Designing a nanobody against a peptidase S24/S26 domain protein

The target is a protein containing a peptidase S24/S26A/S26B/S26C domain, and the sequence used may be just one domain of it.

Target sequence: MSDLDTPQEIFNTNCSTNSEPFALQNLGKYMIPEFSENCIVIIDPSMKIHNHAYTVVRYDMEIYFRQYIERGSRKFLICLNTQYDDIELKGEFTVVGCVIQQKQRKQKPLHYYHLNTSTKEMSFSASGTLKNNKEKQL

The binder is a nanobody of 118 residues.

Starting sequence: QVQLVETGGGLVQAGGSLRLSCATSGFPLSPYDMGWYRQAPGKERELVASISSGGRTNYADSVKGRFTISRDNAKNTISLEMNSLKPDDTAVYYCNINKFGGLLLSNWGQGTQVTVSS

Folding the sequences together gives this model.
């Protein structure tokens, strides 16, 4: 049985020991179905933005919780809810941080990043996985 | 961890003034739009003033012209100057991210009580 999620992007990151994750409550429907209204997202300010990251970004005097997507040289903030328009980033923007976890009431958190302890490479999974599920690795 | 510490409330007569302060820590303040909220007994918490990362302000109609929100990112502080206070302004006051951007900090501070006597 393979736990195959959506395609994953593997990348190297530098972890900052001086940055602490913090929790935000998602109030909108822009990121359904992955992020339900009122879910808690954990933001890591030290995580560098990368293709497909779920991010909080300041752009054009507004703050957005969106998926960051690169299409060639063009950069976009994508709503997972297809009822809403995407935003093309055509200038300076500030990355507040990347979403590393989400939590819903009475559910185990979903984790979007996993560290390979042997290679020290961080991998991203857009579908998330449960942390501390007892792996049936026997 | 995120901390929001509201201070500066008190008892004041109608027509008086107060200045509230919100000390923030545990998150990067500068990129966020911030707001002051209030909650009167038996009512929902409502946004009364907001200030963008760049300093653009907005106010609820009930406080427009009387309240002034400001921020000092270097000191991690958001302030609310309240003038011409009315008994209807009596509430506990809280700071947080501006909810109309679709996000809130999940933790609220204790708030600071403002009581306006007639």

The site on the target comprises Phe22 through Asn26, Ile40, Val56, Arg58, Ile63, Phe65 and Val96 in strands, and Leu27 and Gly28 in a loop. Numbering runs sequentially along each chain and follows no antibody scheme.

Every structure and outcome here is a computer prediction, not a laboratory measurement. Each trial swaps residues in the incumbent, the best binder so far, and is compared with it.

Trial 1. What's the likely effect of Ser53 to Leu and Gly54 to Tyr in CDR2, with Gly102 to Pro in CDR3?

Result: Likely a large loss in binding. In the incumbent, Ser53 rests against target Arg58, Gly54 has no lasting contact, and Gly102 forms a backbone hydrogen bond with target Leu27. The variant cannot be placed reliably. Proline stiffens the chain and lacks an amide hydrogen, which may disturb that pairing, but either CDR2 swap could also be responsible.

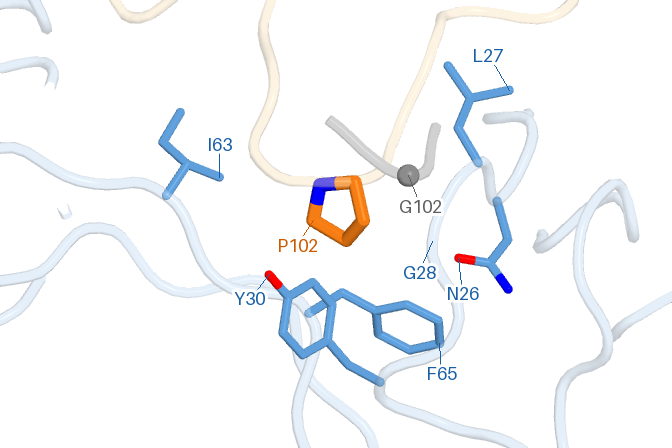
Gly102 to Pro near target Leu27, Gly28 and Phe65, with the old side chain gray, the new one orange and target residues blue. Each close-up shows one of several predicted models, with close polar atoms joined by dashes; only those that persist from model to model count as bonds in the text.

Trial 2. Is the binder predicted to bind better with Leu104 to Ile in CDR3?

Result: Yes, better. Both residues pair their backbone with target Gln25 and lie against target Leu27, while binder Ser106 loses its hydrogen bond and packing with target Ala23. The contacts do not explain the gain, though isoleucine's branched side chain favors an extended backbone and may suit pairing with a strand. Ile104 is carried forward.

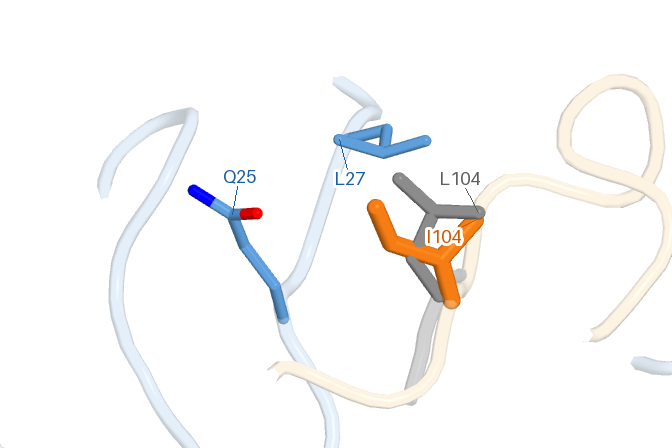
Leu104 to Ile beside target Gln25 and Leu27.

Trial 3. If we swap Pro31 to Val in CDR1, Ser52 to Arg in CDR2 and Leu105 to Tyr in CDR3, is the binder expected to hold on any differently?

Result: Yes, its predicted hold is far weaker. Pro31 touches target Val96 and bonds through its backbone to target Arg58, Ser52 grazes that arginine, and Leu105 meets target Leu24. No dependable arrangement emerges for the variant. Arg52 might repel Arg58, or tyrosine might crowd Leu24, but the causes cannot be separated.

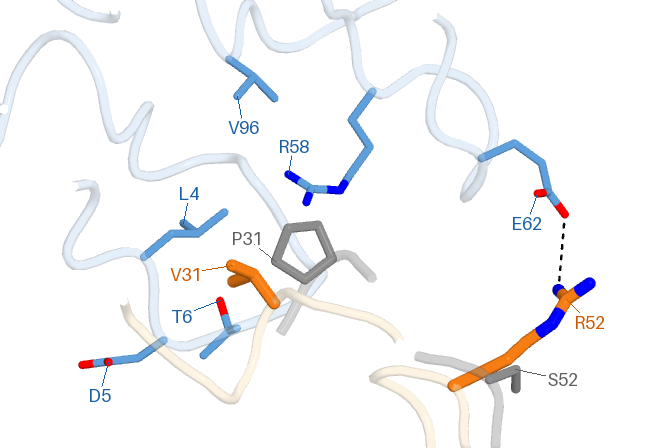
Pro31 to Val and Ser52 to Arg near target Arg58, Glu62 and Val96.

Trial 4. Does Pro31 to Leu alone represent a predicted improvement in binding?

Result: No, a large regression. Leu31 gives up the hydrogen bond to target Arg58 and the contact with target Val96. The binder moves, and its Phe100 settles on target Leu24, Val56 and Ile63, while its Tyr32 leaves Ile63 and its Leu103 leaves Val56. In this incumbent, proline's rigidity may help keep CDR1 seated.

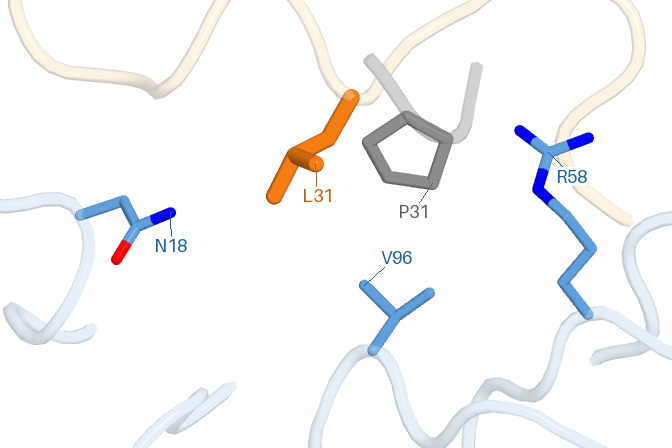
Pro31 to Leu with target Asn18, Arg58 and Val96.

Trial 5. Would you expect Tyr32 to Asp in CDR1 to destabilise the complex?

Result: Yes, the complex is likely much less stable. The tyrosine ring covers a hydrophobic patch formed by target Phe22, Leu24, Ile63 and Val96, whereas aspartate only brushes target Arg58. The binder slides, breaking the salt bridge from its Asp33 to Arg58, and its Phe100 takes over part of the patch. A short, charged side chain probably cannot replace a ring on this oily surface.

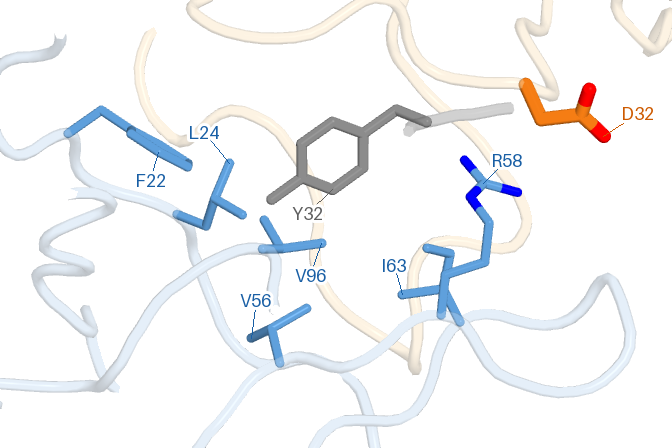
Tyr32 to Asp among target Phe22, Leu24, Arg58, Ile63 and Val96.

Trial 6. What's the likely effect of Ser106 to Ala in CDR3?

Result: Likely no real change in binding. Serine only skims the target, while alanine restores the backbone hydrogen bond with target Ala23 and nestles against Ala23, Leu24 and Ile40. A methyl group suits those nonpolar neighbors, yet the added contacts bring no clear benefit, and the swap is not kept.

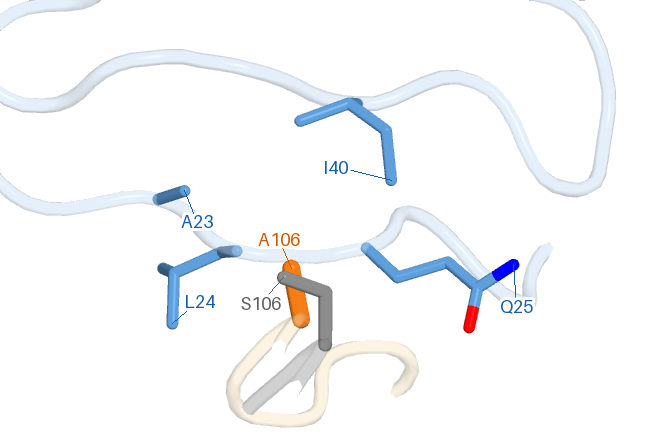
Ser106 to Ala beside target Ala23, Leu24, Gln25 and Ile40.

Trial 7. Is the binder predicted to bind better with Tyr32 to Phe, Gly54 to Arg and Ser106 to Ala?

Result: Yes, better. Phe32 covers the same target patch as tyrosine, Arg54 finds no regular partner, and Ala106 again pairs with target Ala23. Binder Ser53 now hydrogen-bonds to target Arg58 instead of merely leaning on it. Shedding tyrosine's hydroxyl may suit the hydrophobic patch, but no one swap can be credited, and Ala106 alone makes little difference. All three join Ile104 in the new incumbent.

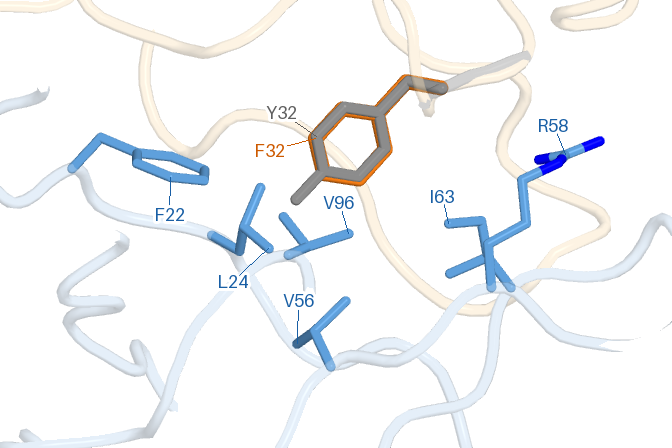
Tyr32 to Phe among target Phe22, Leu24, Ile63 and Val96.

Trial 8. If we swap Pro31 to Leu, Asn58 to Gly in CDR2 and Phe100 to Arg in CDR3, is the binder expected to hold on any differently?

Result: Not really; the predicted hold is much as before. This time Leu31 keeps the backbone bond to target Arg58 and the contact with Val96, and reaches target Thr94, though binder Phe32 leaves target Leu24. Binder position 58 stays off the interface, and Arg100 adds a salt bridge to target Glu62. Gains and losses may cancel, and the incumbent stays.

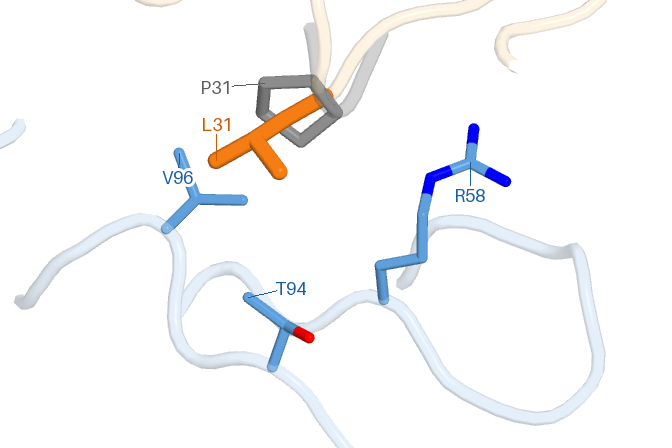
Pro31 to Leu beside target Arg58, Thr94 and Val96.

Trial 9. Does Phe32 to Asn, with Lys99 to Met and Leu103 to Gln in CDR3, represent a predicted improvement?

Result: No, a large regression, and the variant's position on the target is uncertain. In the incumbent, Phe32 fills its patch, Leu103 sits against target Leu24, Val56 and Phe65, and Lys99 only grazes target Leu27. Putting polar amides in place of both hydrophobic anchors is a plausible cause, though no swap is isolated.

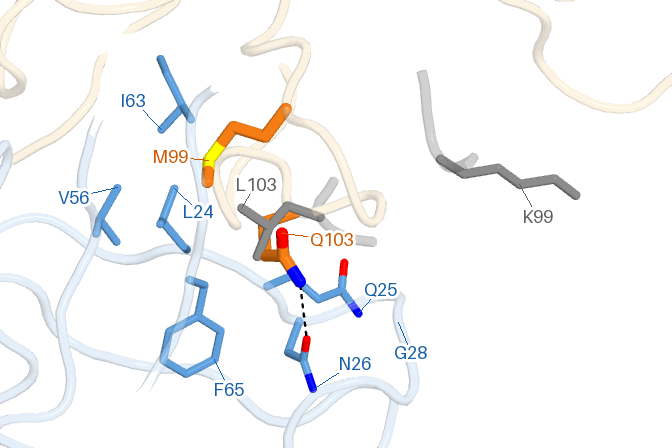
Leu103 to Gln and Lys99 to Met near target Leu24, Val56 and Phe65.

Trial 10. Would you expect Phe32 to Asn, Asp33 to Arg and Gly102 to Val to destabilise the complex?

Result: Yes, the complex is likely far less stable. The binder shifts, Asn32 leaves the hydrophobic patch, and Arg33 cannot replace aspartate's salt bridge to the positively charged target Arg58. Val102 keeps the backbone bond with target Leu27 and adds contact with target Gly28 and Tyr30. The CDR1 losses probably outweigh that addition.

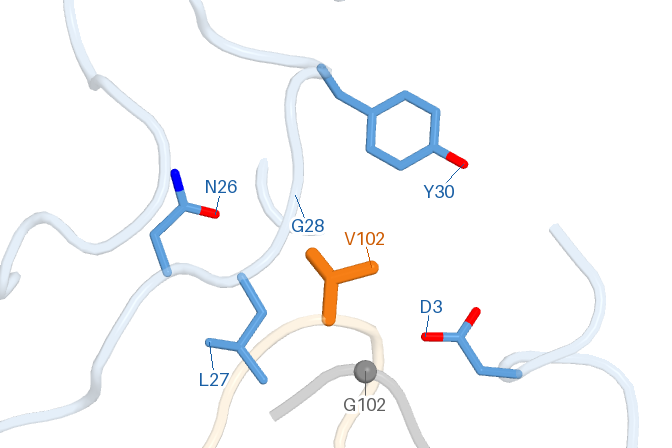
Gly102 to Val near target Leu27, Gly28 and Tyr30, with the old binder laid onto the new pose.

Trial 11. What's the likely effect of Phe32 to Ile alone?

Result: Likely a large loss in binding. Ile32 keeps none of the ring's contacts. Binder Phe100 moves onto target Leu24, Val56 and Ile63, and binder Leu103 loses Val56. Hydrophobicity alone seems insufficient at position 32, where the patch appears to need the reach and flat face of an aromatic ring.

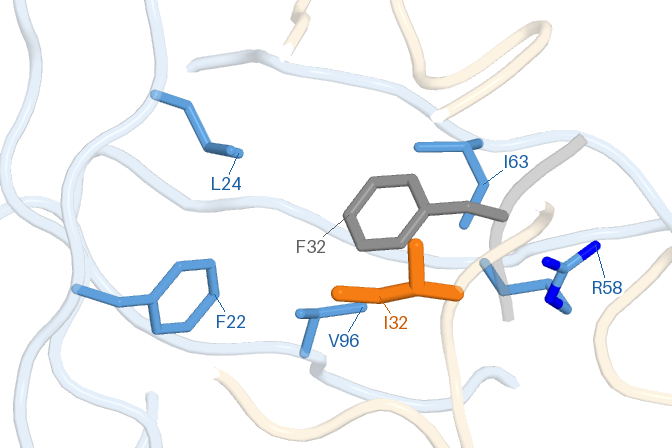
Phe32 to Ile among target Phe22, Leu24, Ile63 and Val96.

Trial 12. Is the binder predicted to bind better with Pro28 to Thr in CDR1, Lys99 to Pro and Ile104 to Thr?

Result: No, far worse. Thr28 trades contact with target Phe22 for a hydrogen bond to the backbone of target Asn18. Pro99 settles against target Leu27, and Thr104 retains isoleucine's partners. The binder tilts, however, and its Phe32 loses target Leu24 and Ile63. That poorer seating may explain the result, whichever swap causes it.

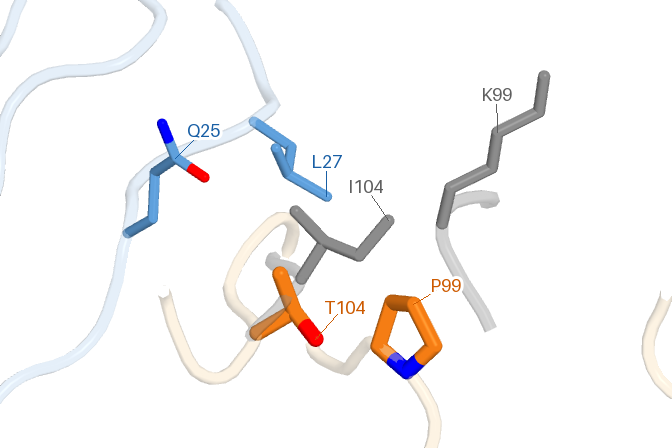
Ile104 to Thr and Lys99 to Pro beside target Gln25 and Leu27.

Trial 13. If we swap only Phe100 to Arg, is the binder expected to hold on any differently?

Result: Not really; the predicted hold is about the same. Phe100 has no consistent partner in the incumbent, while arginine forms a salt bridge with target Glu62. Such a pair may gain little if water already solvates both charges well. The swap is not kept.

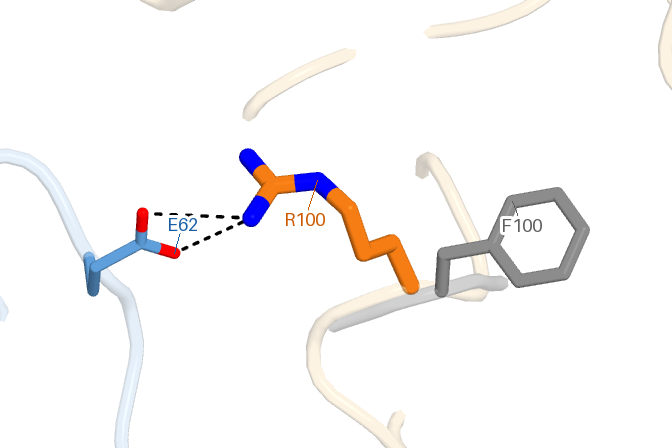
Phe100 to Arg beside target Glu62.

Trial 14. Does Gly26 to Val in CDR1, with Arg54 to Tyr and Ile104 to His, represent a predicted improvement?

Result: No, a large regression. Gly26 lightly touches target Phe22, whereas Val26 skims target Glu20 and Pro21. Tyr54 gains contact with target Met61, and His104 still meets target Gln25 and Leu27. The binder moves, pulling its Pro28 off Phe22 and its Phe32 off target Leu24 and Ile63. A new contact at the edge seems a poor exchange for those central ones.

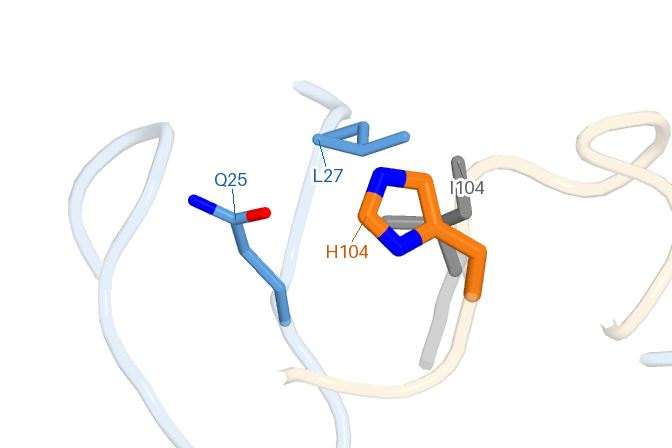
Ile104 to His beside target Gln25 and Leu27.

Trial 15. Would you expect Gly26 to His, with Gly101 to Met and Gly102 to Met in CDR3, to destabilise the complex?

Result: No, stability likely stays about the same. His26 hydrogen-bonds to target Glu20, Met101 presses against target Ile63, and Met102 keeps glycine's backbone bond while touching target Leu27 and Gly28. Binder Pro28 loses Phe22 and Phe32 loses Leu24 and Ile63, but binder Val2, Leu105, Ala106 and Met101 now cover those target residues. That may offset the losses. The incumbent stays.

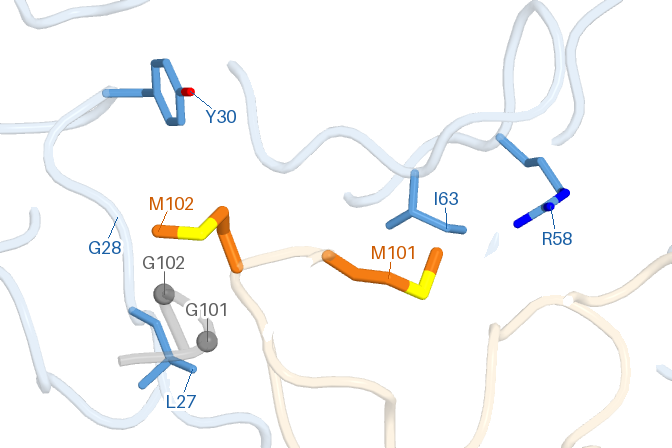
Gly101 to Met and Gly102 to Met near target Leu27, Gly28 and Ile63.

Trial 16. What's the likely effect of Pro31 to Leu alone in the present incumbent?

Result: Likely no real change in binding. Leu31 keeps proline's links to target Arg58 and Val96 and adds Thr94, while binder Phe32 loses target Leu24 and Ala106 gains target Ile40. The same swap is very costly in trial 4, so the swaps adopted in trial 7 may make the interface less reliant on proline. Pro31 is retained.

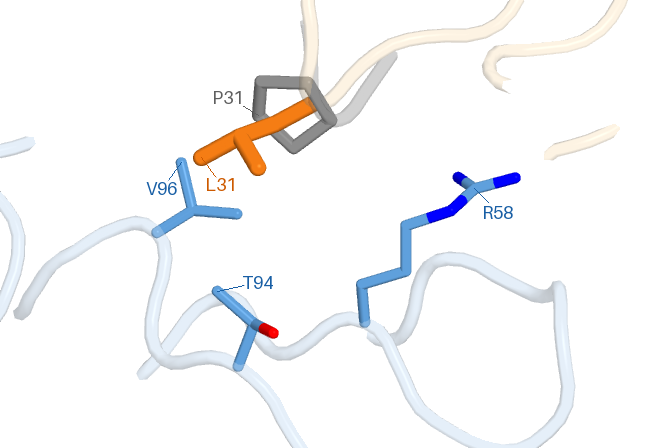
Pro31 to Leu beside target Arg58, Thr94 and Val96.

Trial 17. Is the binder predicted to bind better with Phe27 to Ser in CDR1, Phe32 to Ile and Ile104 to Pro?

Result: No, far worse. Ser27 loses the ring's contact with target Phe22, and Ile32 again leaves the patch. Pro104 still engages target Gln25 and Leu27, but the binder sits in a different orientation. Ile32 is very costly by itself, so this says little about the other swaps.

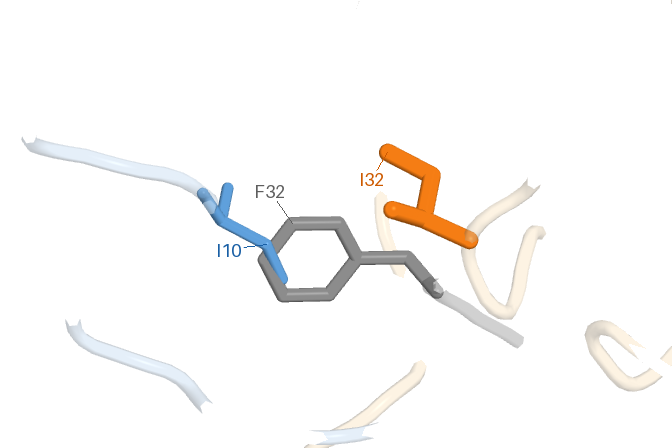
Phe32 to Ile with target Ile10, the old binder laid onto the new pose.

Trial 18. If we swap Ile97 to Leu, Lys99 to Asn and Leu103 to Met, all in CDR3, is the binder expected to hold on any differently?

Result: Yes, its predicted hold is weaker. Positions 97 and 99 still only graze target Leu24 and Leu27, respectively, and Met103 keeps leucine's contacts with target Leu24, Val56 and Phe65. Binder Gly102 even adds a backbone bond with target Gly28. The contacts leave the loss unexplained, though flexible methionine may fit less snugly than leucine.

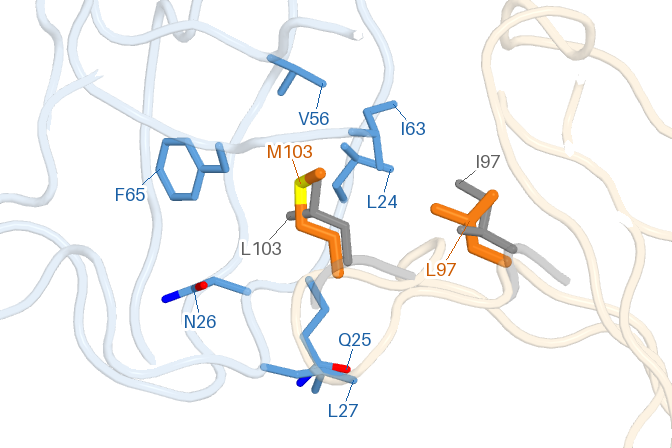
Leu103 to Met and Ile97 to Leu near target Leu24, Val56 and Phe65.

The best design overall comes from trial 7 and carries Tyr32 to Phe, Gly54 to Arg, Leu104 to Ile and Ser106 to Ala. It is predicted to bind far better than the start, with a confidently modelled interface.

Final sequence: QVQLVETGGGLVQAGGSLRLSCATSGFPLSPFDMGWYRQAPGKERELVASISSRGRTNYADSVKGRFTISRDNAKNTISLEMNSLKPDDTAVYYCNINKFGGLILANWGQGTQVTVSS

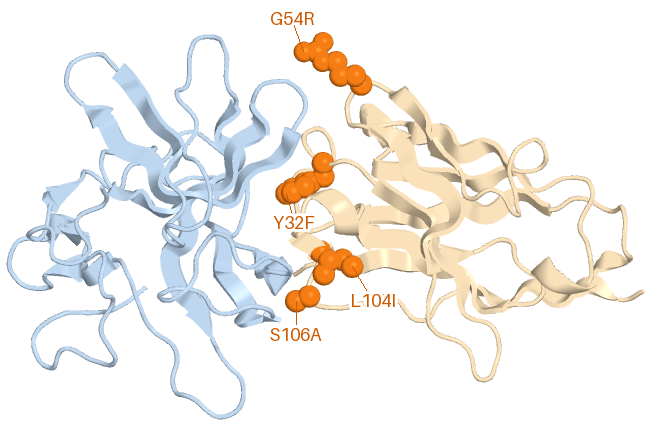
The whole final complex, with the target pale blue, the binder pale orange and side chains that differ from the start as orange spheres.

What does this target want from a binder? The predictions favor a CDR3 that runs alongside the target's strand, with the backbones of Gly102, Ile104 and Ala106 bonded to target Leu27, Gln25 and Ala23. Isoleucine is preferred to leucine at 104, and the best design keeps leucines at 103 and 105 against the hydrophobic face around target Leu24.

In CDR1, the predictions favor an aromatic ring at 32, over target Phe22, Leu24, Ile63 and Val96. Binder Phe27 and Pro28 help cover Phe22, while Asp33, Ser53 and the backbone of Pro31 supply negative or polar partners for target Arg58. Proline is the safer choice at 31, since leucine's effect depends on the rest of the binder.

The clearest swaps to avoid are those that remove the ring at 32, even for another hydrophobic residue. A polar residue at 103 or a positive charge facing Arg58 also looks risky, though both are tested only alongside other swaps. Extra contacts at the rim, such as a salt bridge to target Glu62, bring no predicted gain here.